The target is a UTRA domain-containing protein from Micromonospora, and the sequence used here may be just one domain of it.

Target sequence: MAGRDTAQLFTLGVELARIVDEVRARPPSPDEAELLDIEPGVSVLALRKTSIDITDRIVEVADVVFPGDRTELVYPAELKRWKP

The site combines an exposed β-strand with a neighboring helix, and the starting design is a 93-residue minibinder.

Starting sequence: DDDDDDDDIHEADFWGSKSDGTLKFVVKVRYKISNPEPDYIWVKFRFLFRDDDNTPLGLMIVSVLAPKDSDIEFEFEFSISKNYFYFEIEIID

The predicted pose of the binder on its target:
């Protein structure tokens, strides 16, 4: 499974500690409906991905909007033992 | 806003490749900060993704905390069912 996040900061030397995804369904804004070719009555899936570094500072926020009638968000969960 | 230096993208391979349904791309953006302060500034990017039929797939706005006078590189991954996609990018503020 490709669980790679898009919130990587490769050259800035920032070390990430955690990433928080918030997903909700909502009506599109007029601009979103036009840009995404969304039919009336169709909601969007809105994803906010917040990347937090090891000093507990937010370093990246991505707001992604998908047409709700043709988008799946998949979050695989590997059942790994917590034992370094 | 046209004060950003989109044309300063040094390694902008805007390509999609499908691996496990994941598209990976790298954007490198140079952003000049006119104020001599502070150490870090928020920079905002807007992406509109489309498939090979020009069907919109998604709209992404990314805010990144960047050091002053730095190059910004980041990697995005999407899981999509299409063989490839492309995107339009705009620095906004």

The binder's fourth strand pairs with the target strand through backbone hydrogen bonds from Leu59, Ile61, Ser63 and Leu65 to target Val65, Asp63, Val61 and Val59, respectively. Pro56 rests against target Leu35, Leu36 and Asp37 at the helix's end. Target residues are always marked as such, and all others are the binder's.

All structures and binding outcomes here come from computation, not measurement. Each step makes its replacements in the current lead, the best design so far, and they carry forward only if the result is superior.

## Step 1

Q: What does W42Y/E73K do to the starting design?

A: Predicted affinity is essentially unchanged. In strand 3, Trp42 lies against target Ile58 and Val59, whereas Tyr42 hydrogen-bonds to the backbone of target Ile58, possibly an even trade. Position 73 only grazes the target with either charge.

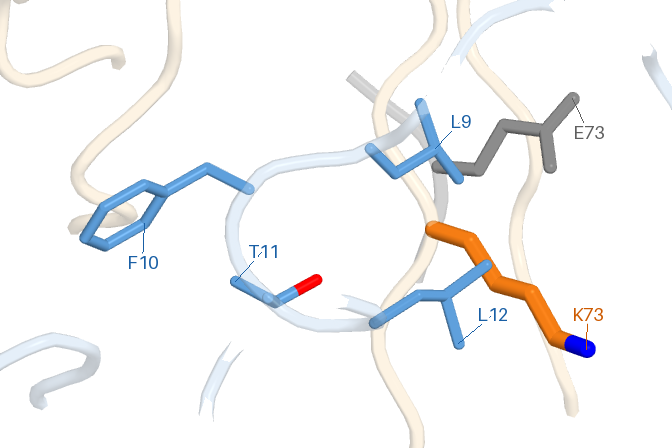
E73K is shown near target Leu9, Phe10, Thr11 and Leu12, with the old side chain gray, the new one orange and target residues blue. Throughout, dashed lines are the polar contacts of just the one model drawn; the text counts only contacts that most of the models share.

## Step 2

Q: How does I33A/N54G fare?

A: The calculation has no real preference. Neither position 33 in strand 2 nor position 54 in a loop keeps contact with the target, before or after.

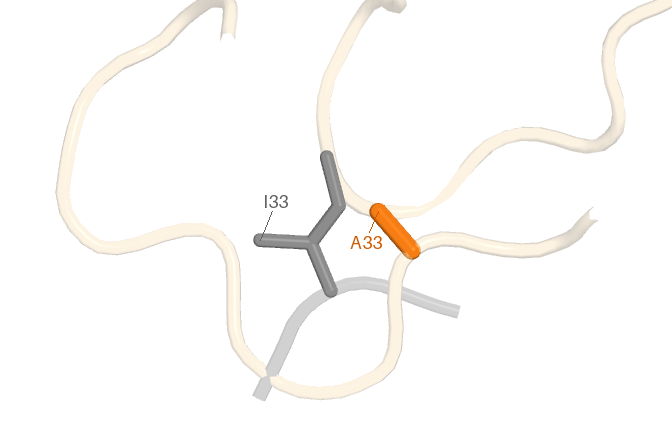
I33A is shown with the old binder overlaid on the new pose and no target residue near enough to draw.

## Step 3

Q: What follows from D8G/V62A/S79P/S81Q?

A: The modelled interaction gets stronger, making this the current lead. Neither serine engages the target, but Pro79 in strand 5 nestles against target Leu47, Leu73 and Tyr75 and forms a backbone hydrogen bond with target Val74, which Gln81 also touches. Ala62 gives up contact with target Glu60, and position 8 makes none. The new patch plausibly explains the gain, though no replacement is tested alone.

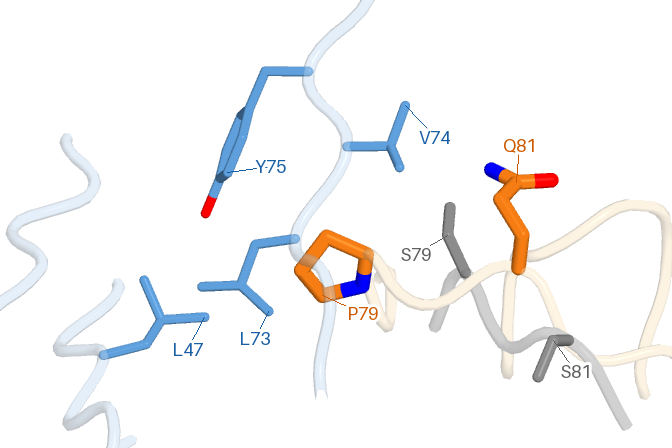
S79P and S81Q are shown with target Leu47, Leu73, Val74 and Tyr75, the old binder overlaid on the new pose.

## Step 4

Q: How does M60F/S63R/E77A/P79E compare?

A: It is far inferior by the score. Glu79 loses proline's hydrophobic contacts and backbone bond. Arg63 forms a salt bridge with target Asp63 but also approaches the like charge of target Arg48. Phe60 keeps methionine's partners, and Ala77 drops a faint contact with target Lys49. The lost packing at 79 is a likely contributor.

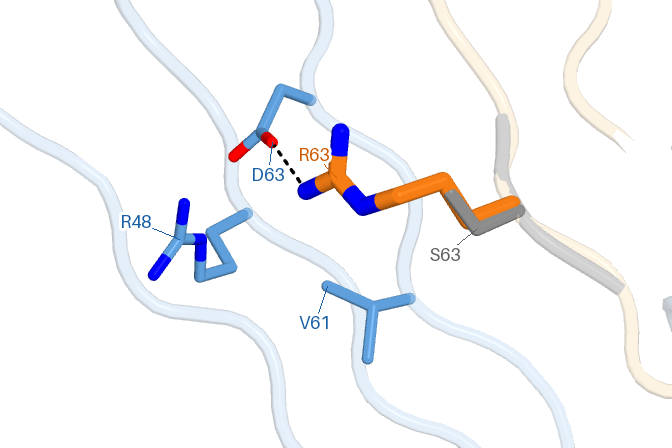
S63R appears with target Arg48, Val61 and Asp63.

## Step 5

Q: What happens with S63N/I72T?

A: The result is about level with the current lead. Asn63 preserves the backbone bond to target Val61, which needs no particular side chain, and position 72 still only brushes target Thr11.

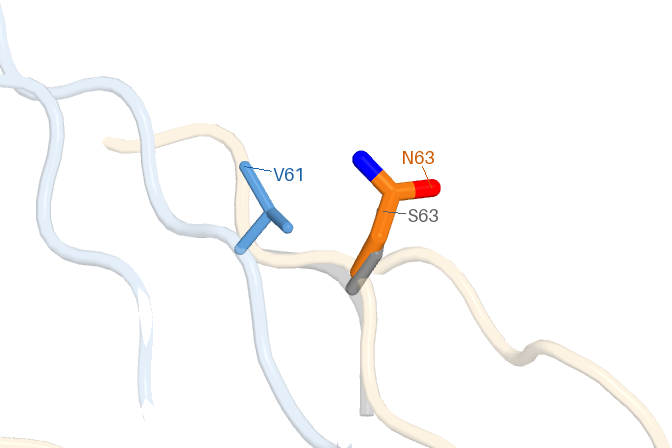
S63N is drawn beside target Val61.

## Step 6

Q: What is the effect of G58A/F76D?

A: Predicted affinity increases, and both replacements are kept. Ala58 adds a methyl group and settles against target Phe66, which glycine hardly reaches. Asp76 abandons phenylalanine's contacts with target Lys49, Ala62 and Val64 and sits near the like-charged target Glu60. That looks costly, so the contacts explain the gain only partly.

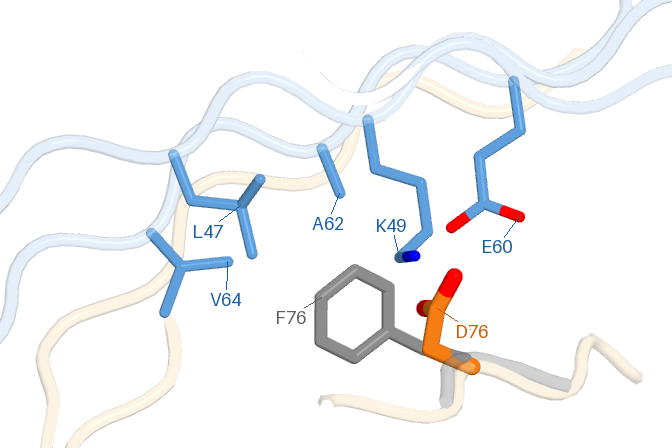
F76D is shown among target Leu47, Lys49, Glu60, Ala62 and Val64.

## Step 7

Q: How does the calculation treat E73W/F74R?

A: It disfavors this strand 5 pair. Phe74 lies against target Glu60, while Arg74 meets target Val14 instead and forms no salt bridge. Trp73 loses glutamate's light contacts, so its large ring apparently adds nothing to the interface.

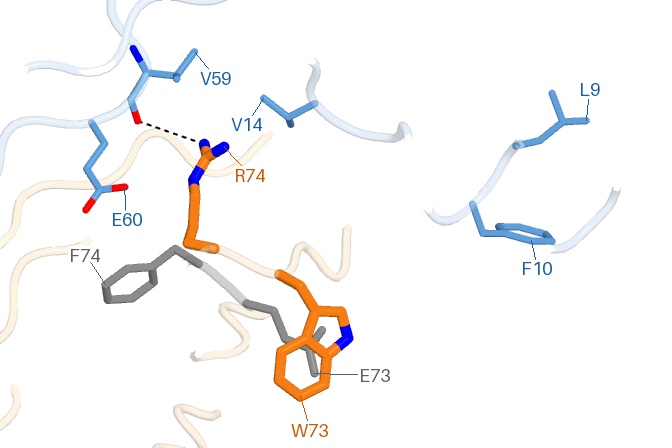
F74R and E73W appear with target Leu9, Phe10, Val14, Val59 and Glu60.

## Step 8

Q: What comes of L48M/A62G?

A: The modelled interaction gets weaker. Met48 engages target Leu35 and Leu36 more fully than leucine, but Pro56 and Leu59 lose target Leu35, suggesting competition for space. Gly62 loses a slight contact with target Glu60, and its flexibility may loosen the pairing strand.

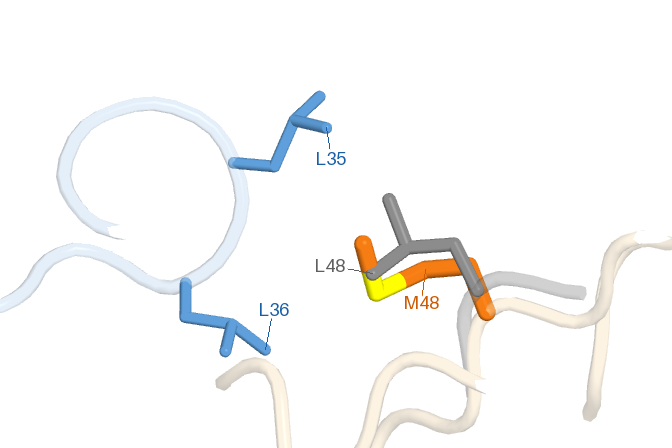
L48M is drawn with target Leu35 and Leu36.

## Step 9

Q: Where does T22N/P56F/M60V/I80Y stand?

A: By the score, it is inferior. Phe56 lacks proline's contact with target Leu35 and its backbone hydrogen bond to target Arg70. The shorter Val60 retains target Val64 but not target Ala62. These losses seem to outweigh Tyr80's added contact with target Thr71, while position 22 stays off the interface.

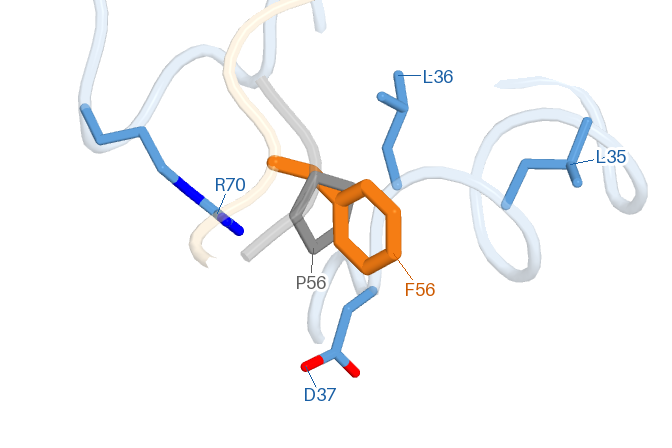
P56F is shown with target Leu35, Leu36, Asp37 and Arg70.

## Step 10

Q: What does L59M/S63D do?

A: The calculation favors it, and it becomes the current lead. The flexible Met59 keeps target Leu35 and Leu36 and also reaches target Glu32, and both positions retain their backbone bonds. The pose shifts, bringing Lys24 to target Pro76, Tyr31 to target Glu60 and Arg46 to target Leu35, while Pro56 and Pro79 lose their hydrogen bonds. Neither replacement can be credited alone.

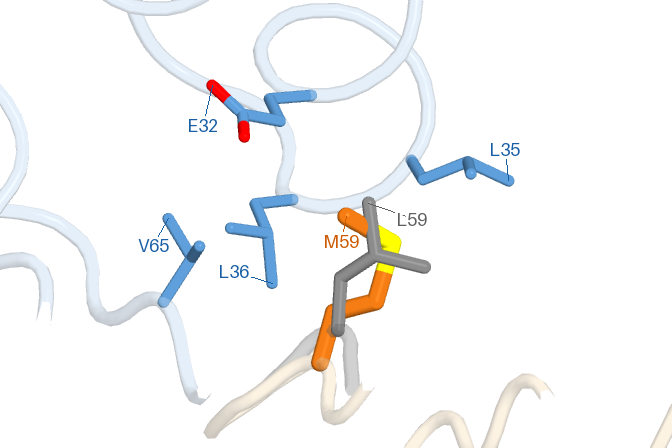
L59M appears with target Glu32, Leu35, Leu36 and Val65.

## Step 11

Q: How does D71H/E73N turn out?

A: Predicted affinity decreases. Asp71 rests against target Thr6, but His71 finds no lasting partner, and Asn73 gains only glancing contacts. The pose moves, and Lys24, Tyr31 and Tyr40 lose contacts with the target, which may contribute.

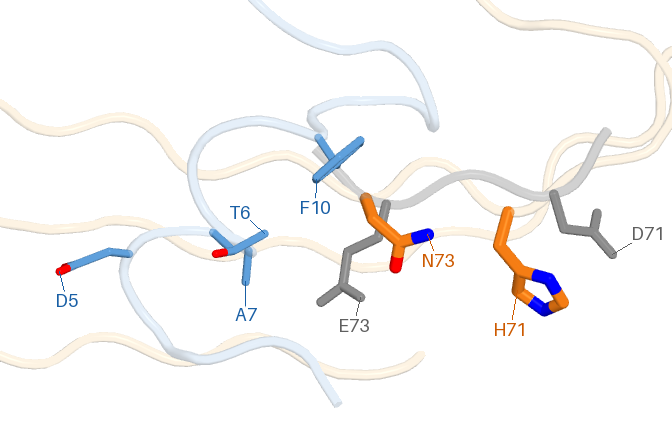
D71H and E73N are drawn with target Asp5, Thr6, Ala7 and Phe10.

## Step 12

Q: What results from L48I/A62G?

A: The modelled interaction gets much weaker. Ile48 firms up a marginal contact with target Leu35, but Pro56 loses that residue as the pose shifts, and Gly62 again misses target Glu60. Glycine may suit this strand poorly, although both steps that introduce it also alter Leu48.

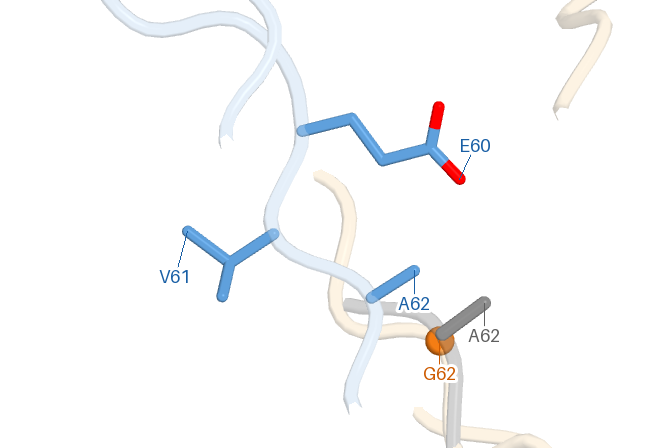
A62G is shown with target Glu60, Val61 and Ala62.

## Step 13

Q: How does L48A/E73P/E75V/F78N fare?

A: It is heavily disfavored by the calculation. Phe78 covers target Val64 and Phe66, a hydrophobic surface that the small, polar Asn78 no longer touches. Ala48 and Val75 shed light contacts, Pro73 may disturb strand 5, and the pose shifts. Losing the aromatic ring is the most visible candidate cause.

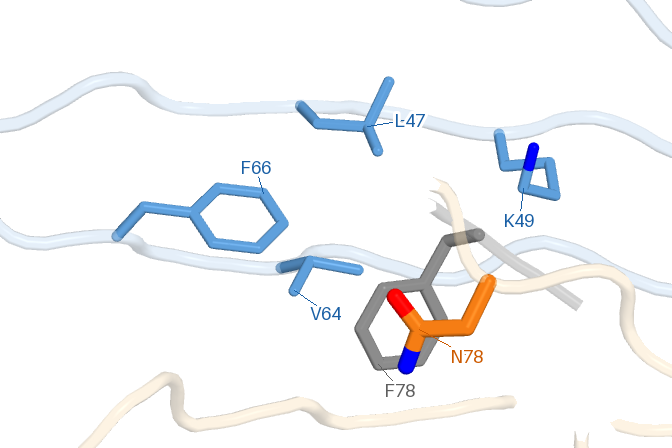
F78N appears with target Leu47, Lys49, Val64 and Phe66.

## Step 14

Q: What about K32M/D71F?

A: This design is inferior by the score. Position 32 stays clear of the target, while Phe71 loses target Thr6, and the pose shifts with the same losses as in step 11. Two different rings giving one pattern suggest that the small, acidic Asp71 helps hold this pose.

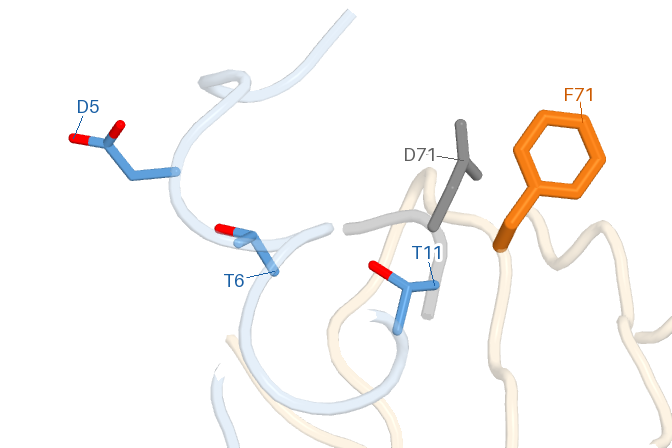
D71F is drawn with target Asp5, Thr6 and Thr11.

## Step 15

Q: What is the effect of I72V/E75V?

A: The modelled interaction stays about as strong. Val72 picks up target Gly13 where isoleucine has no stable contact, and Val75 gives up a faint one with target Glu60. Both changes appear peripheral in this pose.

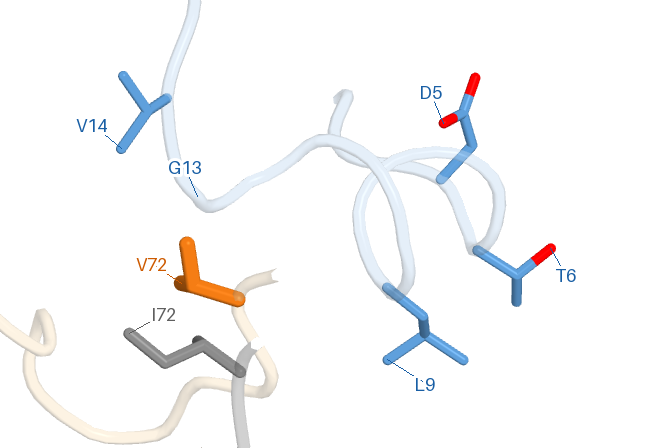
I72V is shown with target Asp5, Thr6, Leu9, Gly13 and Val14.

## Step 16

Q: How does A58M/I72E compare?

A: Predicted affinity decreases sharply. Met58 touches target Phe66 as alanine does, and Glu72 newly skims target Leu9 and Phe10. The contacts do not explain so large a drop, though crowding at 58 or a charge beside hydrophobic residues might.

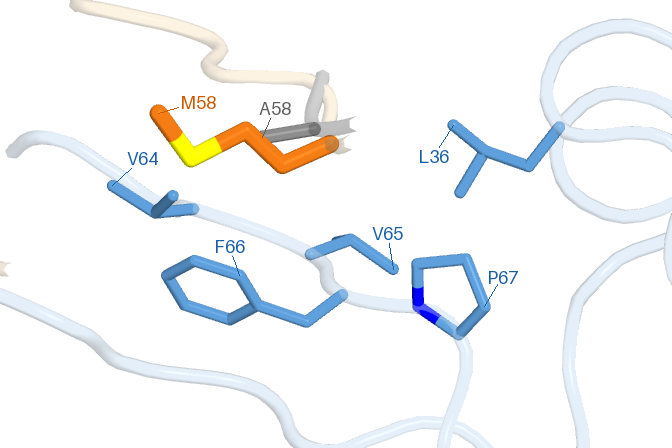
A58M appears with target Leu36, Val64, Val65, Phe66 and Pro67.

## Step 17

Q: What happens with G21D/K24A/F74V?

A: The design is superior by the score and becomes the current lead. Lys24 contacts target Pro76, whereas Ala24 also meets target Val74, perhaps because a small side chain lets its loop approach. Asp21 makes no contact, and position 74 remains marginal. Pro56 regains its bond to target Arg70, while Tyr31 and Tyr40 lose their hydrogen bonds. Each replacement's share is unresolved.

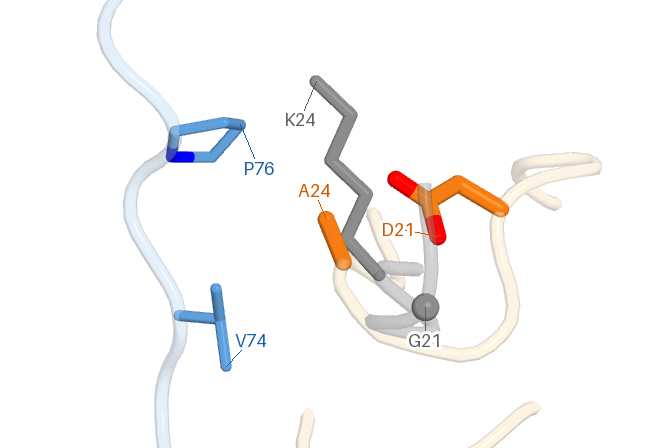
K24A and G21D are drawn with target Val74 and Pro76.

## Step 18

Q: What follows from D51S/M59L/I72V?

A: The calculation strongly disfavors it. Leu59 lets go of target Glu32, and position 51 remains out of contact. Ile72 now lies against target Thr11 and Leu12, contacts that valine mostly loses, so I72V may matter more than in step 15. Elsewhere, Ala24 loses target Pro76 and Gln81 loses target Thr71.

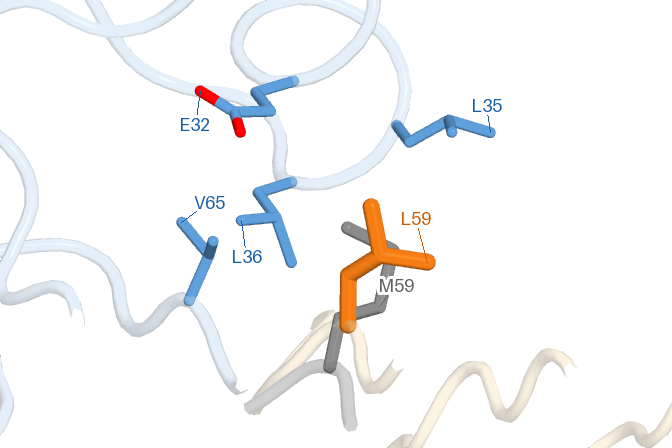
M59L is shown with target Glu32, Leu35, Leu36 and Val65.

## Step 19

Q: Where does V26I/K44R/M59L stand?

A: Predicted affinity hardly moves, and the current lead stays. Positions 26 and 44 remain off the interface, and this time Leu59 keeps all of methionine's partners, including target Glu32. Leucine at 59 is therefore unlikely to explain step 18 by itself.

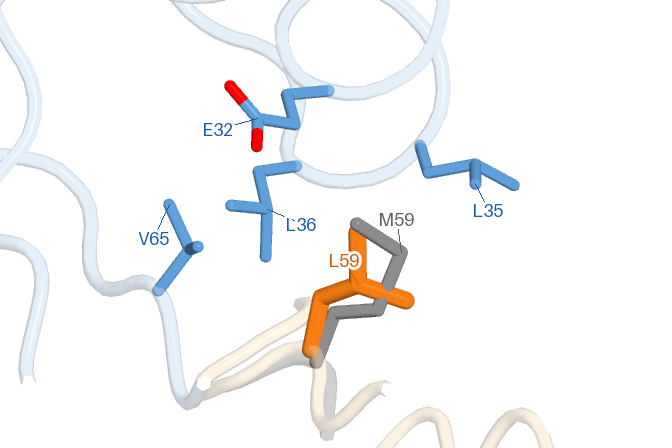
M59L appears beside target Glu32, Leu35, Leu36 and Val65.

## What the predictions favor

The best design overall comes from step 17 and is far superior to the start by the score, with a confidently predicted interface. It carries D8G/G21D/K24A/G58A/L59M/V62A/S63D/F74V/F76D/S79P/S81Q.

Final sequence: DDDDDDDGIHEADFWGSKSDDTLAFVVKVRYKISNPEPDYIWVKFRFLFRDDDNTPLAMMIADVLAPKDSDIEVEDEFPIQKNYFYFEIEIID

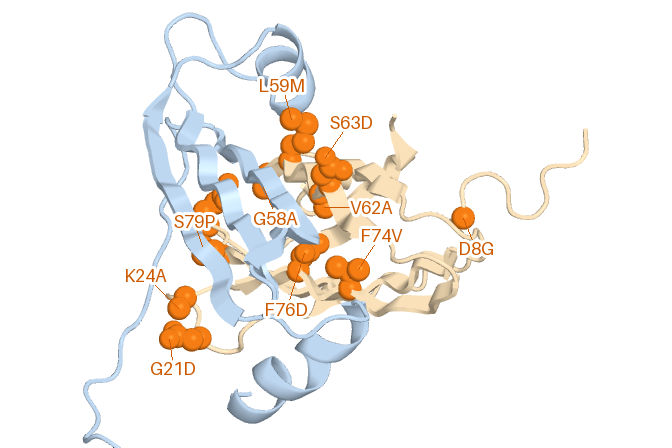
The final complex shows the target in pale blue and the binder in pale orange, with side chains that differ from the start as orange spheres.

The predictions favor a binder that extends the target's sheet through backbone bonds at positions 59, 61, 63 and 65 and surrounds that pairing with hydrophobic contacts. At the helix, they favor Pro56 and methionine or leucine at 59 against target Leu35 and Leu36. Along the strand, a small Ala58, a long Met60 and an aromatic Phe78 cover target Ala62, Val64 and Phe66, while Trp42 and Leu65 meet target Val59. Position 63 accepts serine, asparagine or aspartate.

Further out, the preferred design places compact Pro79 and Ala24 against target Leu73 through Pro76 and hydrogen-bonds Gln81 to target Thr71. It also keeps Asp71, with Ile72 beside target Thr11 and Leu12.

Because the replacements come in groups, what to avoid is an inference. The calculation disfavors designs with polar residues in place of Phe78 or Pro79, bulky ones at 56, 58 or 71, arginine at 63 or 74, glutamate at 72, or glycine at 62 combined with a replacement of Leu48.